# Shaping a nanobody against a bacterial aspartate dehydrogenase

Our target is a bacterial aspartate dehydrogenase, possibly just one domain of it, and the site we care about lies mostly in loops.

Here is the target: MLNATSPSTEKRGADMFGRKKKTEEPRFPYDPAVHEPVIRSSICTGEKVAGFRDRNGGTLHEIVMIRDYSVYQKFLQTYGLKEEDVKTIY

And here is our starting nanobody: EVQLVESGGGLVEAGGSLRLSCVASGLTYPLISMAWFRQVPGQEREFVSHIRWSGGSTYYADSVKGRFTISRDNAKNAMYLQMNELKPDDTAVYYCAAAQLISPGSPGGGARAFWGQGTQVTVSS

Here is the predicted structure of the unmutated complex.
């Protein structure tokens, strides 16, 4: 089964950090013309989730919960992003 | 270097039509998609429409559905926006955006967005 076709629904129901697969397999079909890379930071829990926000309507596609900096670095590397490209939202 | 050149903007009466064009040049890798955005001074840039380059799937903001039609010409690396039943609220600078694949060996990975300089559309009441 191809894994990248419905990224917005797959991430909410799973412990993304608990999967053993390597971050080299990007599952989200990132399109920089219509997706904005973001970190969503929860004010209530302090949790941070890296993902992509649609430029149309603002739907957030969650990719990975950031439990430490190494997870964040792998997210950036997987999608070819620099830290300056990623916007924090709340 | 990728360049996007918009054209077709102008002044038109409410209810009228305009057709915007955007031509991409300097491509070294395939296009992934192209899109139209618009911006009114003092406001954030707003999504208008998007077309996937392979397959031609189209997407529209709710505010323009049924009035605007996006299309492409793969041979010319050109995208178009047919704008019908224009309203004063459609007045904005319209920007072309494109996503292009980057060489697999490039630092920074998969794809990058490029933006045009914009073309003014003014709809008078």
């Amino acid at each position: 089964m191809l894994n990248a076709t419905s990224p917005s629904t797959e991430k909410r129901g799973a412990d993304m950090f608990g999967r053993k697969k390597k971050t080299e397999e990007p599952r989200f079909p990132y399109d920089p013309a219509v997706h904005e890379p973001v970190i969503r930071s929860s004010i209530c829990t302090g949790e941070k989730v890296a993902g992509f926000r649609d430029r149309n309507g603002g739907t957030l596609h969650e990719i990975v919960m950031i439990r430490d900096y190494s997870v964040y670095q792998k997210f950036l590397q997987t999608y070819g992003l620099k830290e300056e490209d990623v916007k924090t939202i709340y | 270097e990728v360049q996007l050149v918009e054209s077709g903007g102008g002044l038109v009466e409410a209810g009228g039509s305009l057709r915007l064009s955007c031509v991409a040049s300097g491509l070294t890798y395939p296009l992934i998609s192209m899109a139209w955005f618009r911006q009114v001074p003092g406001q954030e840039r707003e999504f208008v429409s998007h077309i996937r380059w392979s397959g031609g799937s189209t997407y529209y903001a709710d505010s323009v559905k049924g009035r605007f039609t996006i299309s492409r010409d793969n041979a010319k690396n050109a995208m178009y926006l047919q704008m019908n039943e224009l309203k004063p609220d459609d007045t904005a600078v319209y920007y072309c955006a494109a996503a292009q694949l980057i060489s697999p060996g490039s630092p920074g990975g998969g794809a990058r967005a490029f933006w045009g300089q914009g073309t003014q559309v003014t709809v008078s009441s």

Numbering runs sequentially along each chain, without an antibody scheme. Every structure and binding outcome here comes from computation, and none is measured.

At the start, the target's Asp31 takes hydrogen bonds from the binder's Ser33 and His50 and forms a salt bridge with its Arg52. Next door, target Pro32 rests against Ala99, Ala111 and Ala113 of the binder's third binding loop, CDR3. Each round mutates the current lead, our best design so far.

## R112M

Predicted affinity is lower with R112M. Arg112 in CDR3 only grazes target Pro32, yet with methionine the nanobody cannot be placed reliably. So faint a contact doesn't explain the loss, and we keep arginine.

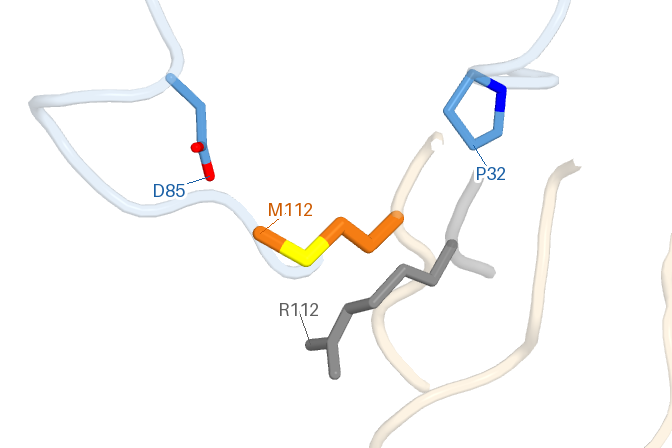
R112M beside target Pro32 and Asp85, with the old side chain gray, the new one orange and target residues blue. In every panel, a dashed line is a polar contact in that particular model; the text follows the consensus of the predictions, so the two can differ.

## R52H+G108R

The R52H+G108R variant is expected to be a weaker binder. Beforehand, binder Arg52 pairs with target Asp31, and binder Gly108 brushes target Tyr79 and Gly80; afterward, the binding mode is uncertain. A shorter, mostly neutral histidine probably gives up the salt bridge, though either mutation could be responsible. We take neither.

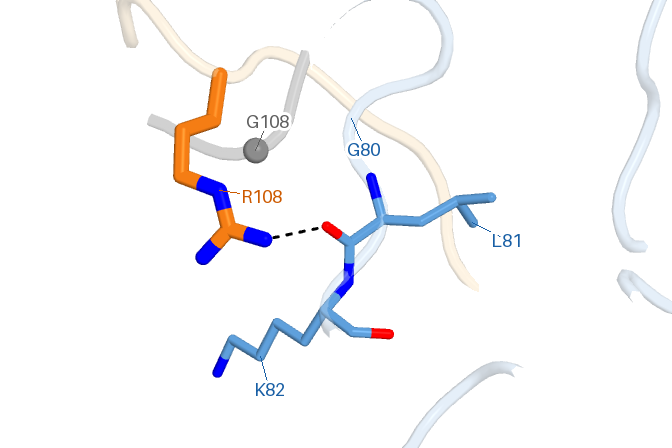
G108R with target Gly80, Leu81 and Lys82.

## H50N

H50N is predicted to impair binding severely. His50 in CDR2 does two jobs, hydrogen bonding to target Asp31 and lying against target Val34, and the variant finds no convincing fit. Asparagine may be too small to do both, so histidine stays.

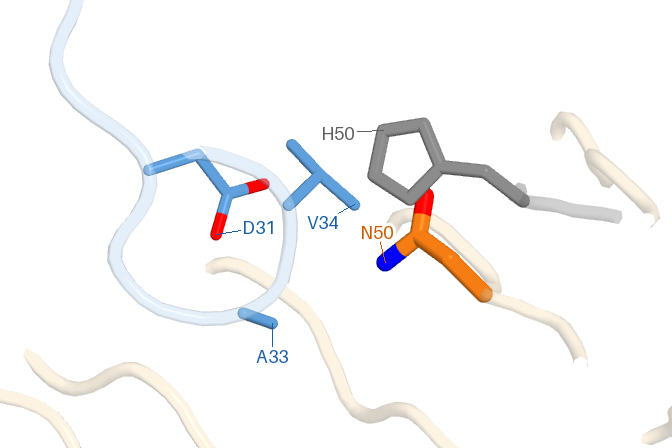
H50N near target Asp31, Ala33 and Val34.

## A113L

A113L is predicted to stabilize the complex. The binder's alanine reaches only target Pro32, while leucine also covers target Ala33, plausibly burying more of this nonpolar patch. This becomes the current lead.

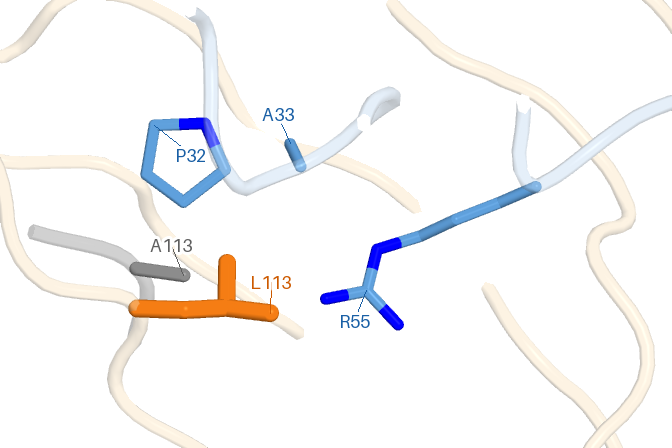
A113L with target Pro32, Ala33 and Arg55.

## S33T+A111L

With S33T+A111L, predicted affinity is much lower. In the current lead, binder Ser33 bonds to target Asp31 and binder Ala111 sits against target Pro32; the variant has no dependable placement. Both mutations add branched bulk, so crowding is possible at either spot. We drop the pair.

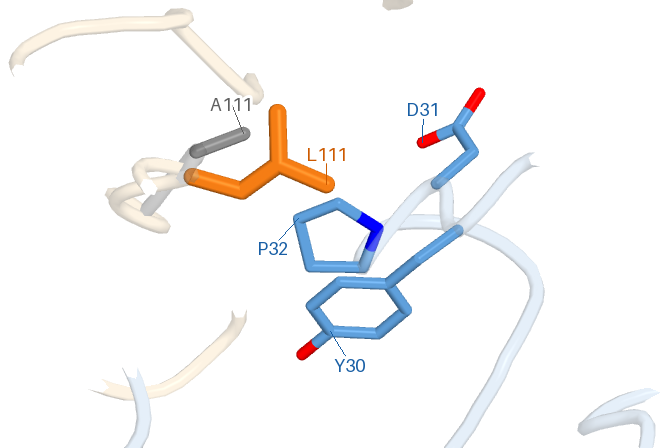
A111L, laid onto the earlier design's pose, with target Tyr30, Asp31 and Pro32.

## A111D

What about A111D? It is predicted to destabilize the complex greatly. The alanine's contact with target Pro32 gives way to an unresolved arrangement. Burying a carboxylate against a proline ring would likely be costly, and the current lead stands.

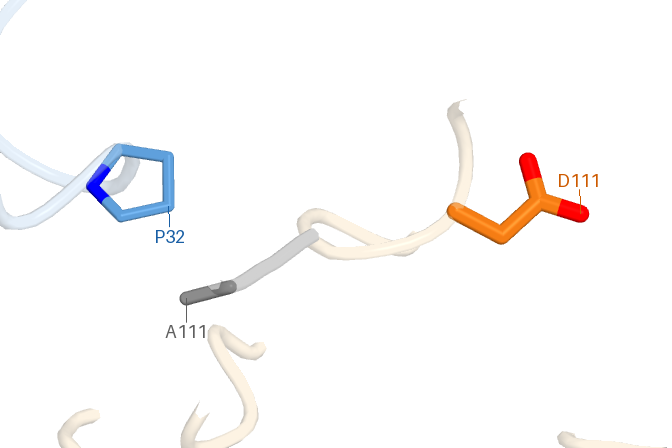
A111D, superimposed on the earlier design's pose, beside target Pro32.

## P30G+S54D

P30G+S54D is predicted to improve binding. Neither binder position touches the target consistently, before or after, although Ile102 in CDR3 now settles against target Gly80. The effect may be indirect, through loop shape or charge, but the contacts can't tell us. We carry both mutations forward.

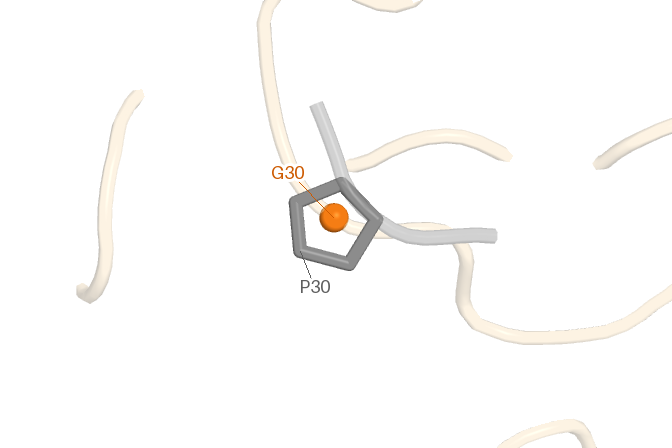
P30G, with no target residue close enough to draw.

## G108D+R112L

We expect a weaker binder from G108D+R112L. Binder position 108 goes from skimming target Arg27 and Thr78 to a salt bridge with that arginine. Leucine at 112 removes a positive charge near target Lys82 and just grazes target Pro32. That sounds attractive, but binder Ile102 loses its contact with target Gly80, which may offset the gains. We discard both mutations.

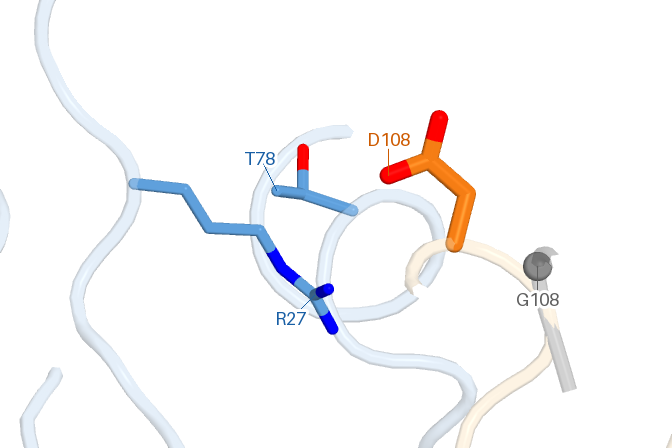
G108D with target Arg27 and Thr78.

## P107G+L113K

Predicted affinity is far lower for P107G+L113K. Binder Lys113 still lies against target Pro32 and Ala33, but brings a positive charge close to target Arg55. Binder position 107 loses a glancing contact with target Arg27, and the binder's Ile102 leaves target Gly80. Repulsion is a plausible cause, and so is a floppier loop. Neither mutation stays.

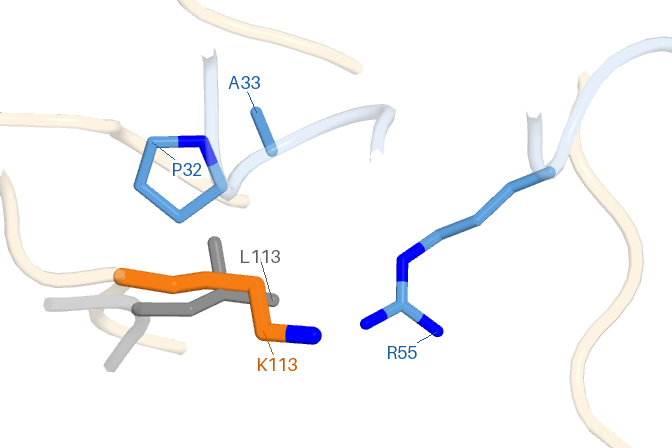
L113K near target Pro32, Ala33 and Arg55.

## I102G+A111P

The I102G+A111P variant is expected to be a stronger binder. Binder Pro111 keeps the alanine's contact with target Pro32 and adds target Tyr30. Binder Gly102 gives up target Gly80, which instead makes a backbone-to-backbone hydrogen bond with binder Gly110. Proline may supply a compact, rigid surface while glycine lets the loop rearrange, though we can't divide the credit. Both enter the current lead.

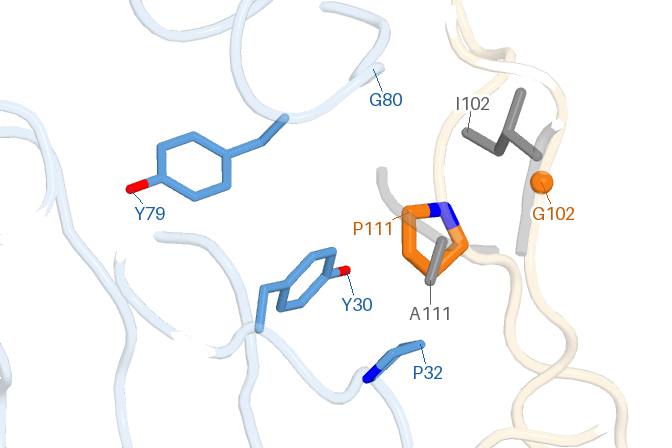
I102G+A111P with target Tyr30, Pro32, Tyr79 and Gly80.

## L101R

L101R leaves predicted affinity essentially unchanged. Neither leucine nor arginine at this CDR3 position makes lasting contact with the target, which may be why so different a side chain is tolerated. We stay with leucine.

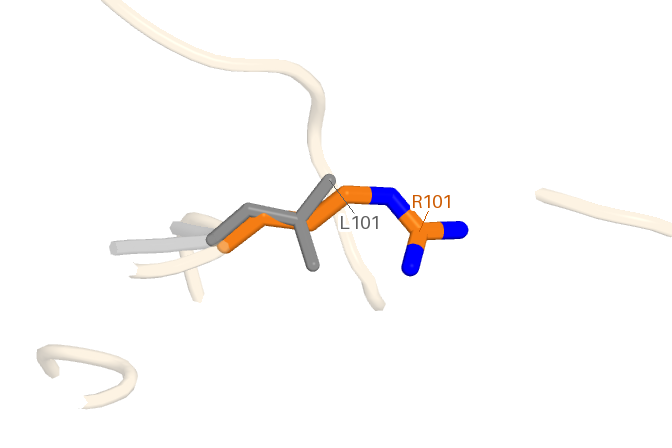
L101R, with no target residue near enough to show.

## I32N+A99V

I32N+A99V is predicted to impair binding sharply. Binder position 32 trades packing against target Asp31 for a hydrogen bond, and binder Val99 reaches target Ala33 as well as Pro32. The binder's Phe47 gains target Val34, while its Gly105 and Gly108 gain backbone bonds to target Gln77 and Gly80. But notice what disappears: the salt bridge from binder Arg52 to target Asp31. That loss may outweigh all the additions, and we leave the pair behind.

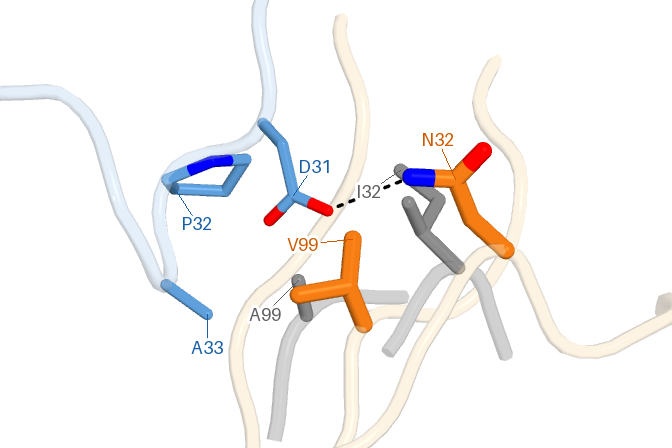
I32N+A99V beside target Asp31, Pro32 and Ala33.

## S33K+G108S

S33K+G108S gives a much lower predicted affinity. Binder Ser33 starts out bonded to target Asp31, and binder Gly108 lightly touches target Gly80, Leu81 and Lys82; the variant cannot be positioned with confidence. Lysine has a suitable charge for aspartate but may not fit, although we can't rule out G108S as the cause. The current lead holds.

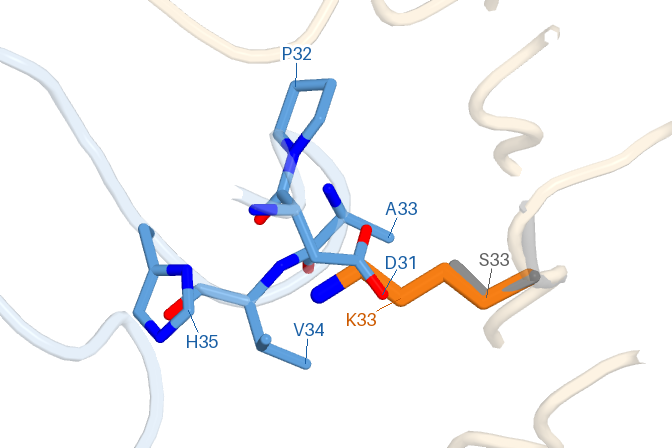
S33K, overlaid on the earlier design's pose, with target Asp31, Pro32, Ala33, Val34 and His35.

## L113F

L113F is predicted to destabilize the complex markedly. Phenylalanine keeps leucine's contacts with target Pro32 and Ala33 and adds target Arg55. Meanwhile, binder Ala99 gains target Ala33, and binder Ile32 comes away from target Asp31. Perhaps the large ring pushes the interface out of register. We retain leucine.

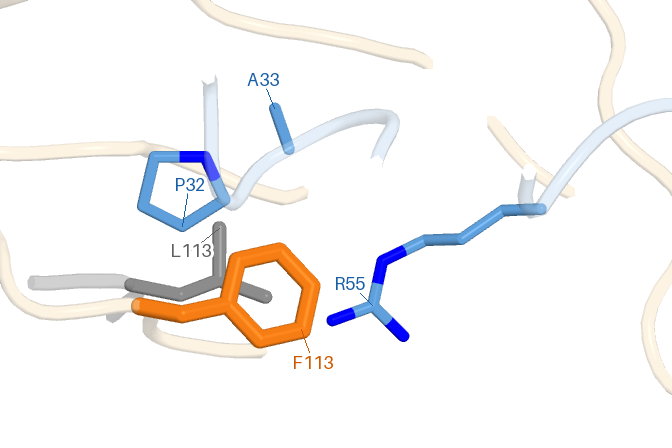
L113F with target Pro32, Ala33 and Arg55.

## I32V

With I32V, predicted affinity is about the same. Valine in CDR1 rests against target Asp31 just as isoleucine does, so the extra carbon seems dispensable. With no clear gain, isoleucine remains.

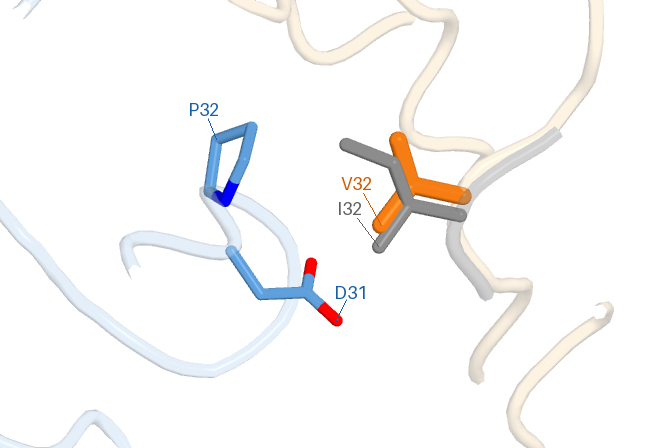
I32V next to target Asp31 and Pro32.

## S33G

S33G is expected to make a far weaker binder. Removing the serine side chain removes its hydrogen bond to target Asp31, and a new backbone bond between binder Gly108 and target Gly80 apparently cannot compensate. Because this mutation comes alone, it points directly to the serine, which we keep.

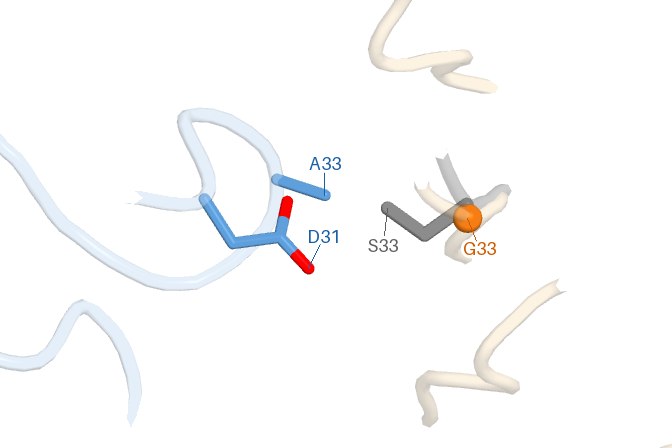
S33G with target Asp31 and Ala33.

## P30G+S54D+I102G+A111P+A113L

Our best design carries these five mutations. Its predicted affinity is far higher than that of the starting nanobody, and its interface is modelled with moderate confidence.

Here is its sequence: EVQLVESGGGLVEAGGSLRLSCVASGLTYGLISMAWFRQVPGQEREFVSHIRWDGGSTYYADSVKGRFTISRDNAKNAMYLQMNELKPDDTAVYYCAAAQLGSPGSPGGGPRLFWGQGTQVTVSS

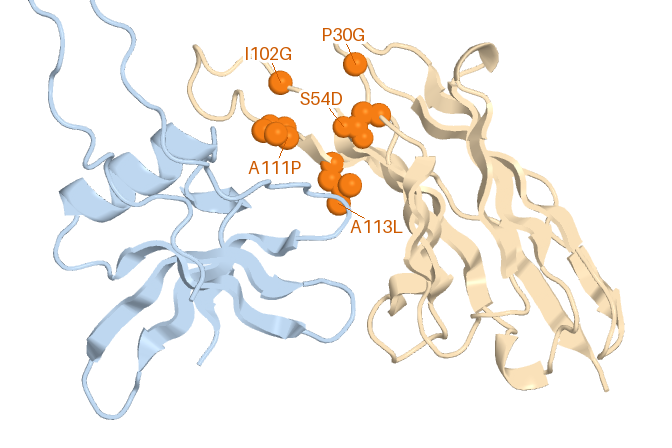
The whole final complex, with the target pale blue, the binder pale orange and side chains that differ from the start as orange spheres.

So what does this target want? First, the predictions favor a precise polar setting for its Asp31: a small hydroxyl from binder Ser33, a hydrogen bond from His50 and a positive charge from Arg52, with isoleucine or valine alongside at binder position 32.

Second, they favor modestly sized nonpolar side chains around target Tyr30, Pro32 and Ala33, supplied by the binder's Ala99, Pro111 and Leu113. Beyond that patch, binder Gly109 and Gly110 bond through their backbones to target Gly80, and the framework's Phe37 and Phe47 lie against target Arg55 and Asn56.

They disfavor disturbing the partners of target Asp31 or putting aspartate at binder position 111. At binder position 113, they disfavor phenylalanine and probably lysine, and at 112 they prefer arginine to methionine, for reasons the contacts leave open. In these models, extra contacts do not make up for loosening the hold on the target's Asp31.